# Substitutions in an antibody Fv directed at a molybdopterin synthase sulfur carrier

The site on the molybdopterin synthase sulfur carrier subunit from Actinomycetes poses a mixed chemical problem: a binder must cover exposed nonpolar side chains while accommodating charges of both signs and a glycine-ended tail. All structures and outcomes here come from computation, and none reflects a measurement.

Target sequence: MITVRYFAGARDAAGTETETVDTGTLGTLTEQIVAAHPTLADVLPRCSVLADGIRVHDPATPLSPGSTVDVLPPFAGG

Starting heavy and light chains: VH: QITLKESGPTLVKPTQTLTLTCTVSGFSLTSYDVNWIRQPPGKALEWLGVILGSGRTRYNAAFMSRLTITKDNSKNQVVLTMNNMDPVDTATYYCARNFYPEDGEDDYYWGQGTLVTVSS VL: DIQMTQSPSSLSASVGDRVTITCKASQDIFGLLAWYQQKPGKAPKLLIYDASSRRTGVPDRFSGSGYGTDFTFTISSLQPEDIATYFCQQALDYPATFGQGTKLEIK

Predicted starting complex, target first:
């Protein structure tokens, strides 16, 4: 199980702050969360994604059971 | 070329409603978020709220009872409305667009700001 | 809300000095911190985003470091034109929050 946390505009797009996903890679995680939350499709390409605090980009990146994935859109606070 | 410009009254009386317009150019309001931020003279920046490309809004809890942000995508305008103004609301008001490092952007776009004085 | 505590609130230094300003976040913000320079009567100018990435055109005497909750902004050799107020801002979550600022003066 992977814990996904959504921040700022990604939280608004997902409609939830957190969820769990049973998946093995970043690519399959991405597919599953977009399928569950179609509005993420427009937001997610602009997000930074962290796996256990480390930025990840490659869809083949393995995700260990118990990992936390943070979906971090950039936003201006000004 | 991306620009944002704030416009509206510079003097408002206590209890009146402030309406400020941010006119944008060089990007689509359907694709980018626009924030309102203010700065009281000599004080820190305060984030007021944001309107997302989707049209959804988020407000700072300290202001949300009297704050509304709306937009007209076709007119390139974002509008801040703030009710029941008080002298402590005297500040320079800015609108600002998000930047997206993942898109390769490394700049951040602010309007020039407009000073609003709330005084009898 | 994520609180940003910035120190010092004012600082006086000589040209050529190394200047250090710190910000502490009330919770983990990863590397999602920006540093701004603001001169009187002007909008803030972004210098550094993602804690350590300089915006194009920003002189390399400006740098930032940190991850998590503790962040540092450094001017390696202070120049006369660096007189300004400097702010940090967390870029993780709503509401966006700013440090109270550091007023930098040349003595």
């Amino acid at each position: 199980m992977i814990t996904v946390r959504y921040f700022a505009g990604a939280r608004d797009a997902a409609g939830t702050e957190t969820e769990t996903v049973d998946t093995g890679t970043l690519g399959t995680l991405t597919e599953q969360i977009v399928a569950a939350h179609p509005t993420l499709a427009d937001v997610l390409p602009r997000c930074s994604v962290l796996a256990d605090g480390i930025r990840v980009h490659d869809p083949a990146t393995p995700l260990s059971p118990g990992s936390t994935v943070d979906v971090l859109p950039p936003f201006a606070g000004g | 070329q991306i620009t944002l410009k704030e416009s509206g009254p510079t003097l408002v009386k206590p209890t009146q409603t402030l309406t400020l317009t941010c006119t944008v150019s060089g990007f689509s309001l359907t694709s980018y978020d626009v924030n309102w931020i203010r700065q009281p003279p000599g004080k820190a920046l305060e984030w007021l709220g944001v309107i997302l490309g989707s049209g959804r809004t988020r407000y700072n809890a300290a202001f949300m009872s009297r704050l509304t942000i709306t937009k007209d995508n076709s007119k390139n305008q974002v509008v801040l409305t703030m009710n029941n103004m008080d002298p402590v609301d005297t500040a320079t008001y800015y609108c600002a667009r998000n930047f997206y490092p993942e898109d390769g952007e490394d700049d951040y776009y602010w309007g020039q700001g407009t000073l609003v004085t709330v005084s009898s | 809300d994520i609180q940003m505590t910035q120190s010092p609130s004012s600082l006086s230094a000589s040209v050529g000095d190394r200047v250090t300003i710190t910000c502490k976040a009330s919770q983990d913000i990863f590397g999602l911190l920006a540093w701004y320079q603001q001169k009187p009567g002007k909008a803030p100018k972004l210098l550094i985003y993602d804690a350590s990435s300089r915006r194009t055109g920003v002189p390399d005497r400006f740098s930032g470091s940190g991850y998590g909750t503790d962040f540092t902004f450094t001017i390696s050799s202070l120049q006369p034109e660096d007189i300004a107020t400097y702010f940090c801002q967390q870029a993780l979550d709503y509401p966006a929050t700013f440090g109270q600022g550091t007023k930098l003066e040349i003595k």

Numbering is sequential along each chain. Each variant is built on and compared with the reference, the best design so far.

## 1. Light Y94K

The binder with light Y94K should bind less avidly than the reference, which remains the starting design. The CDR-L3 tyrosine rests against target A8 and F75, whereas the lysine variant cannot be placed reliably. Repulsion from nearby target R11 is one possible cause.

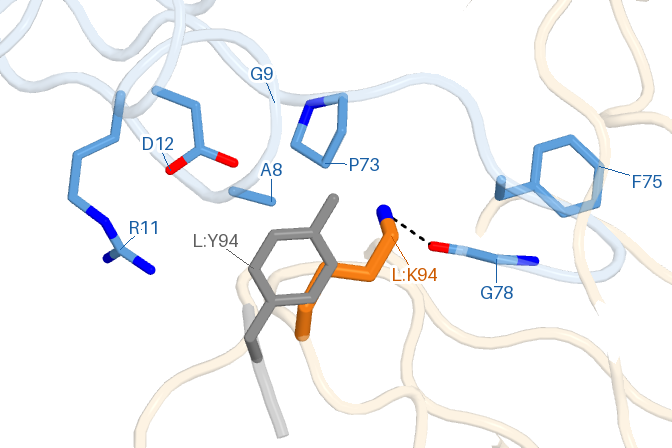
Light Y94K near target A8, R11 and F75, with the old side chain gray, the new one orange and target residues blue. Dashes in these pictures mark polar contacts in a single prediction; a bond that most other predictions lack is treated as absent in the text.

## 2. Light Q89N

Light Q89N leaves the predicted grip about as it was and is not retained. The CDR-L3 glutamine only grazes target F75, A76 and G77, and the shorter asparagine grazes F75 alone. Heavy R58 also stops packing against target D12, at no evident cost.

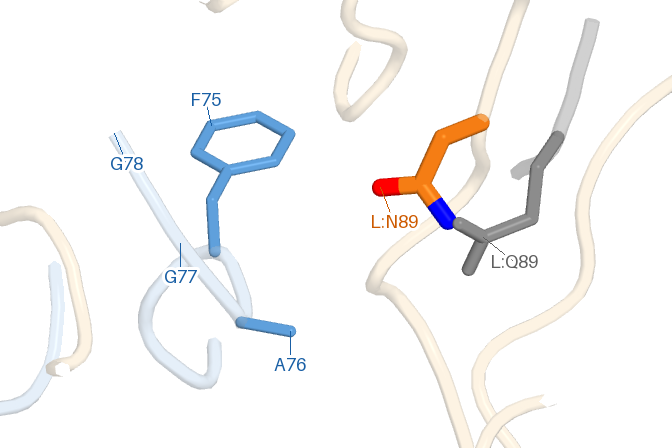
Light Q89N beside target F75, A76 and G77.

## 3. Heavy Y108R

Carrying heavy Y108R, the modelled complex appears about as stable as the reference, which stands. Either side chain at this CDR-H3 position merely brushes target G78. Heavy Y109 gains a contact with that glycine, without clear benefit.

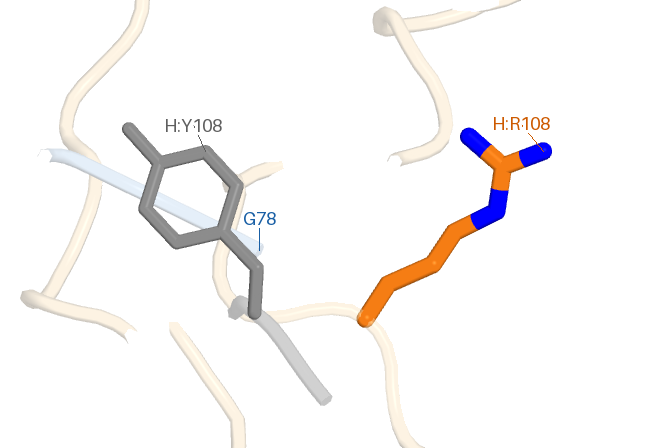
Heavy Y108R near target G78, with the old binder laid onto the new pose.

## 4. Heavy L52Q

The binder with heavy L52Q is expected to bind far more avidly and becomes the reference. The CDR-H2 leucine has no steady partner, while glutamine hydrogen-bonds to target D12. Heavy Y108 also gains a hydrogen bond to the backbone of target A76. An amide probably suits the neighborhood of a carboxylate better than a hydrocarbon does.

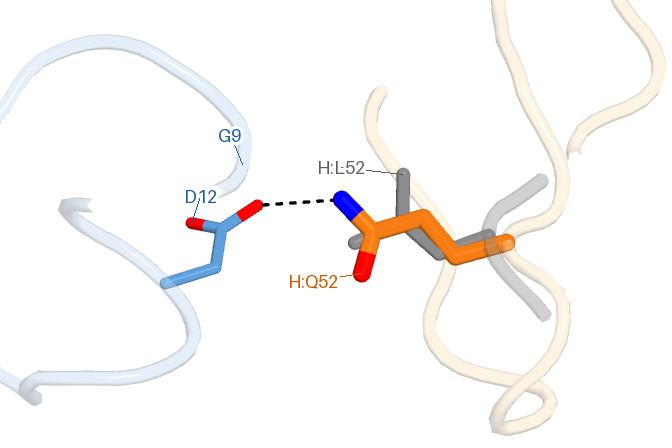
Heavy L52Q beside target G9 and D12.

## 5. Light D93W

Light D93W greatly loosens the predicted grip and is discarded. The CDR-L3 aspartate forms a salt bridge with target R11, and both touches target A8 and hydrogen-bonds to its backbone. With tryptophan, no dependable binding arrangement emerges. Lost charge pairing and added bulk may both contribute.

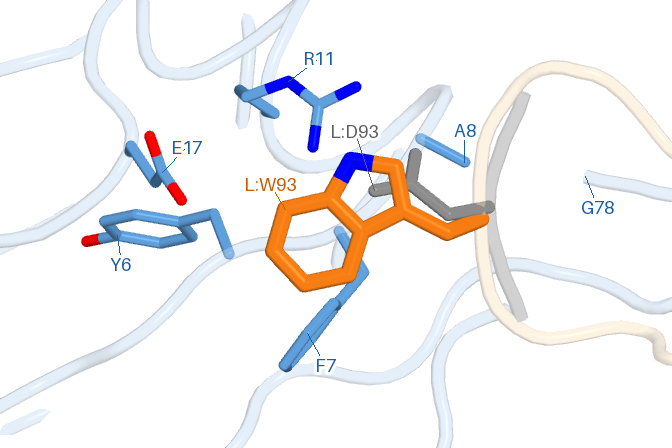
Light D93W laid onto the earlier design's pose, near target F7, A8 and R11.

## 6. Light L92Y

With light L92Y, the computed complex appears far less stable, so the reference stands. The CDR-L3 leucine lies against target F7, and tyrosine reaches target L72 as well. Despite some gains elsewhere, light F30 loses target L72, heavy E102 loses target R46, and heavy Y108 loses its hydrogen bond to target A76. The larger ring may shift how the whole Fv sits.

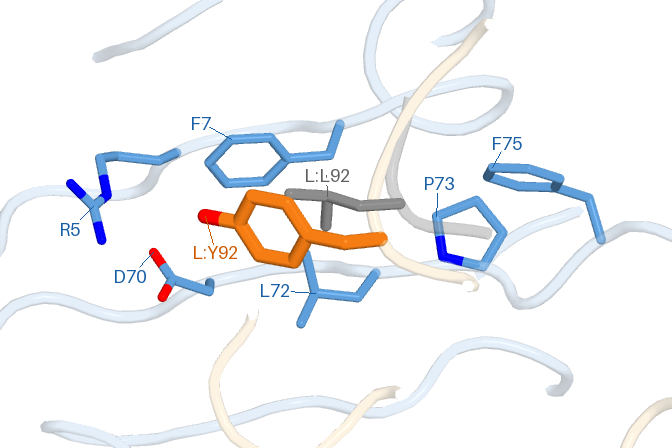
Light L92Y beside target F7 and L72.

## 7. Light F30M

The binder with light F30M is predicted to bind less avidly and is set aside. The CDR-L1 phenylalanine spans target F7, L50, D70 and L72, of which methionine keeps only D70. Heavy E102 and Y108 also lose contacts. A broad ring seems to cover this largely nonpolar strand surface better than a flexible chain.

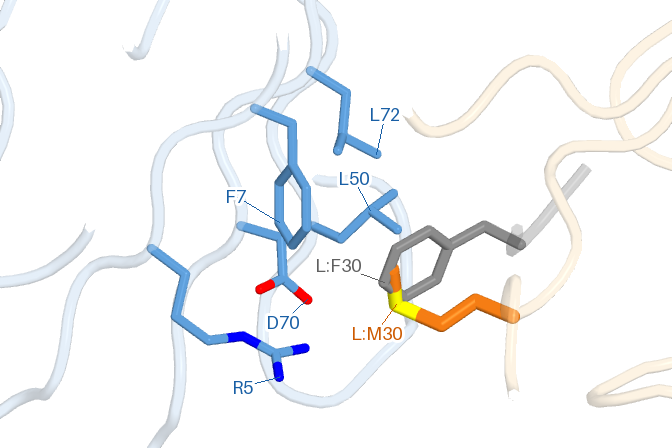
Light F30M among target F7, L50, D70 and L72.

## 8. Light L92F

The binder is altered by light L92F, which sharply weakens its modelled grip, so leucine stays. Like tyrosine, phenylalanine keeps target F7 and adds L72, while heavy E102 and Y108 lose their contacts with target R46 and A76, respectively. The shared result implicates the ring more than the hydroxyl.

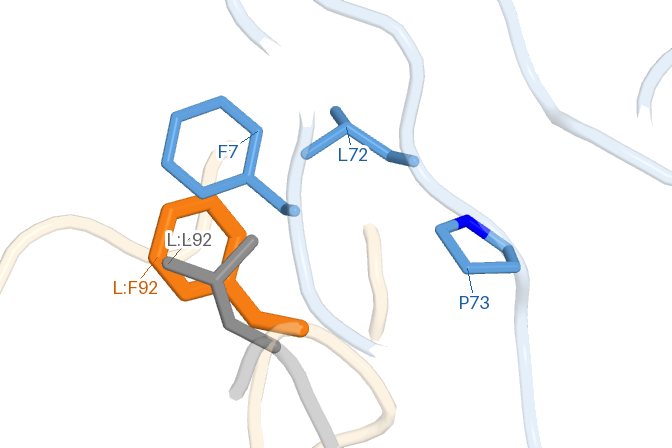
Light L92F beside target F7, L72 and P73.

## 9. Heavy R58H

Carrying heavy R58H, the predicted complex appears about as stable as the reference, which is kept. At this CDR-H2 position, a salt bridge to target D12 becomes a hydrogen bond to the same residue. A polar partner may therefore suffice without a full positive charge.

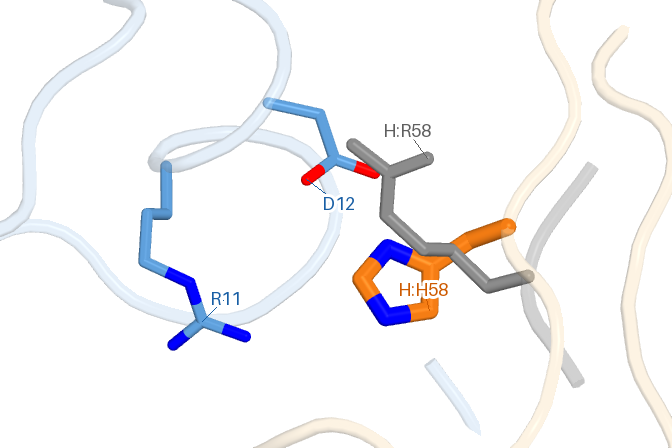
Heavy R58H near target R11 and D12.

## 10. Heavy Y100R

The binder with heavy Y100R is expected to bind far less avidly and is dropped. The CDR-H3 tyrosine lies against target R46 and P74, but arginine retains only R46. That target residue loses its contact with heavy E102 and its salt bridge with heavy D103, pairing instead with heavy D33. Adjacent positive charges plausibly disturb the loop's fit.

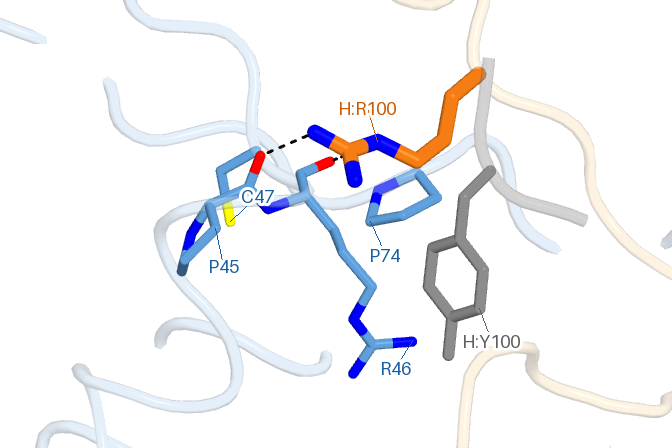
Heavy Y100R beside target R46 and P74.

## 11. Heavy R56H

Heavy R56H keeps the computed grip roughly as it was and is not carried forward. Arginine and histidine both rest against target D12, suggesting some tolerance at this CDR-H2 position.

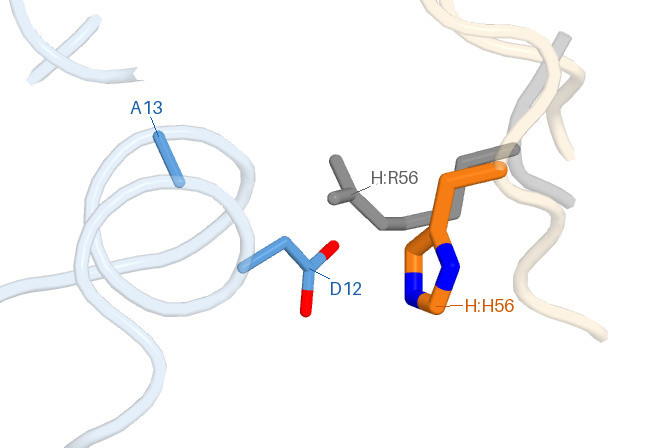
Heavy R56H near target D12 and A13.

## 12. Heavy Y100D

With heavy Y100D, the modelled complex appears less stable, and the reference keeps tyrosine. Aspartate forms a salt bridge with target R46, but heavy D103 loses its own, and position 100 no longer touches target P74. Substitutions of either charge share these losses, so the neutral ring's shape probably matters more than direct charge pairing.

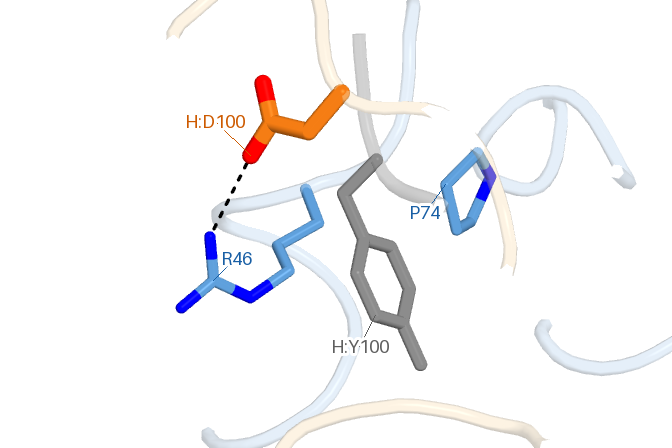
Heavy Y100D beside target R46 and P74.

## 13. Light Y94D

The binder with light Y94D is predicted to bind more avidly and becomes the reference. Aspartate touches target A8, as tyrosine does, so the contact changes lie elsewhere. Heavy R56 exchanges packing against target D12 for a salt bridge, and heavy R58 settles against target A8 and G9. Hydrogen bonds from heavy S31 to target R46 and from heavy Q52 to target D12 disappear. The opposite outcomes of lysine and aspartate suggest a preference for negative charge near target R11, although no direct salt bridge appears.

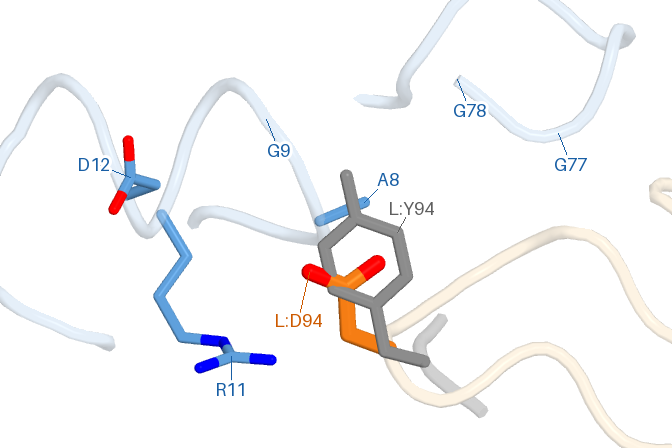
Light Y94D near target A8, G9, R11 and D12.

## 14. Heavy N98D

Heavy N98D leaves the predicted grip essentially unchanged and is not adopted. The CDR-H3 asparagine sits against target A76, whereas aspartate only skims target F75, A76 and G78. Gains elsewhere may compensate, including a restored hydrogen bond between heavy S31 and target R46.

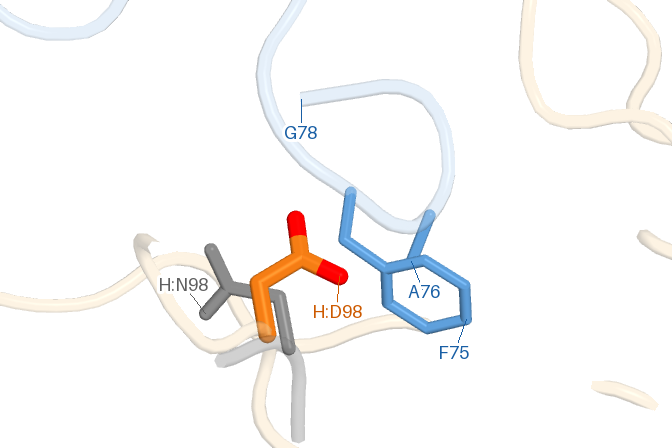
Heavy N98D beside target F75, A76 and G78.

## 15. Light D93S

Carrying light D93S, the computed complex appears far less stable, and the reference stands. Aspartate touches target F7, hydrogen-bonds to the A8 backbone and pairs with R11, while the serine variant has no reliable placement. Since small serine and bulky tryptophan both fare poorly, loss of the carboxylate is the likeliest common cause.

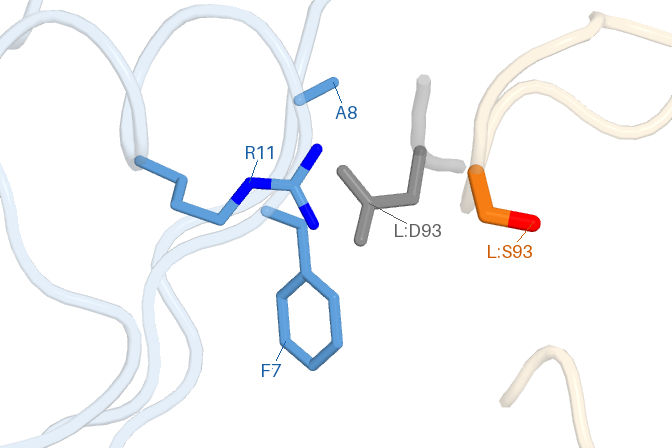
Light D93S laid onto the earlier design's pose, near target F7, A8 and R11.

## The resulting design and the target's preferences

The best design carries heavy L52Q + light Y94D. It is predicted to bind far better than the start, with moderate confidence in its modelled interface.

Final heavy and light chains: VH: QITLKESGPTLVKPTQTLTLTCTVSGFSLTSYDVNWIRQPPGKALEWLGVIQGSGRTRYNAAFMSRLTITKDNSKNQVVLTMNNMDPVDTATYYCARNFYPEDGEDDYYWGQGTLVTVSS VL: DIQMTQSPSSLSASVGDRVTITCKASQDIFGLLAWYQQKPGKAPKLLIYDASSRRTGVPDRFSGSGYGTDFTFTISSLQPEDIATYFCQQALDDPATFGQGTKLEIK

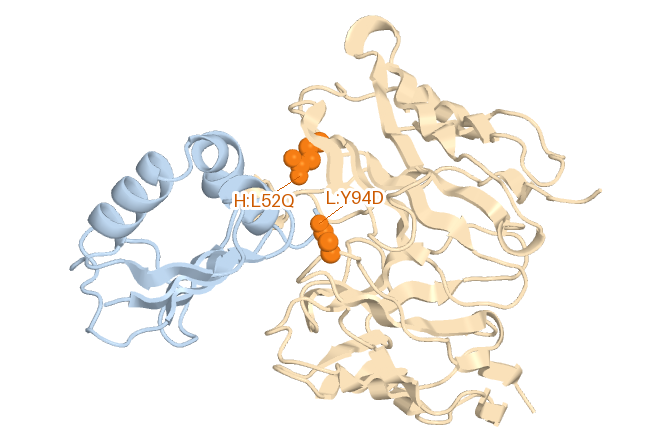
The whole final complex, with the target pale blue, the binder pale orange, and heavy L52Q + light Y94D as orange spheres.

Around target A8, R11 and D12, the predictions favor polar side chains: aspartate at light 93 to pair with R11, another aspartate at light 94, and glutamine over leucine at heavy 52, although its hydrogen bond does not persist in the final model. Heavy 56 and 58 each accept arginine or histidine beside target D12.

Elsewhere, they favor matching shape: phenylalanine at light 30 over target L50 and L72, leucine at light 92 against target F7, and tyrosine at heavy 100 against target R46 and P74, with acidic heavy E102 and D103 pairing with R46. The substitutions tried along the target's tail, at light 89 and heavy 98 and 108, make little predicted difference. The predictions argue against removing the light 93 carboxylate, and against lysine at light 94, methionine at light 30, an aromatic ring at light 92 or either charge at heavy 100.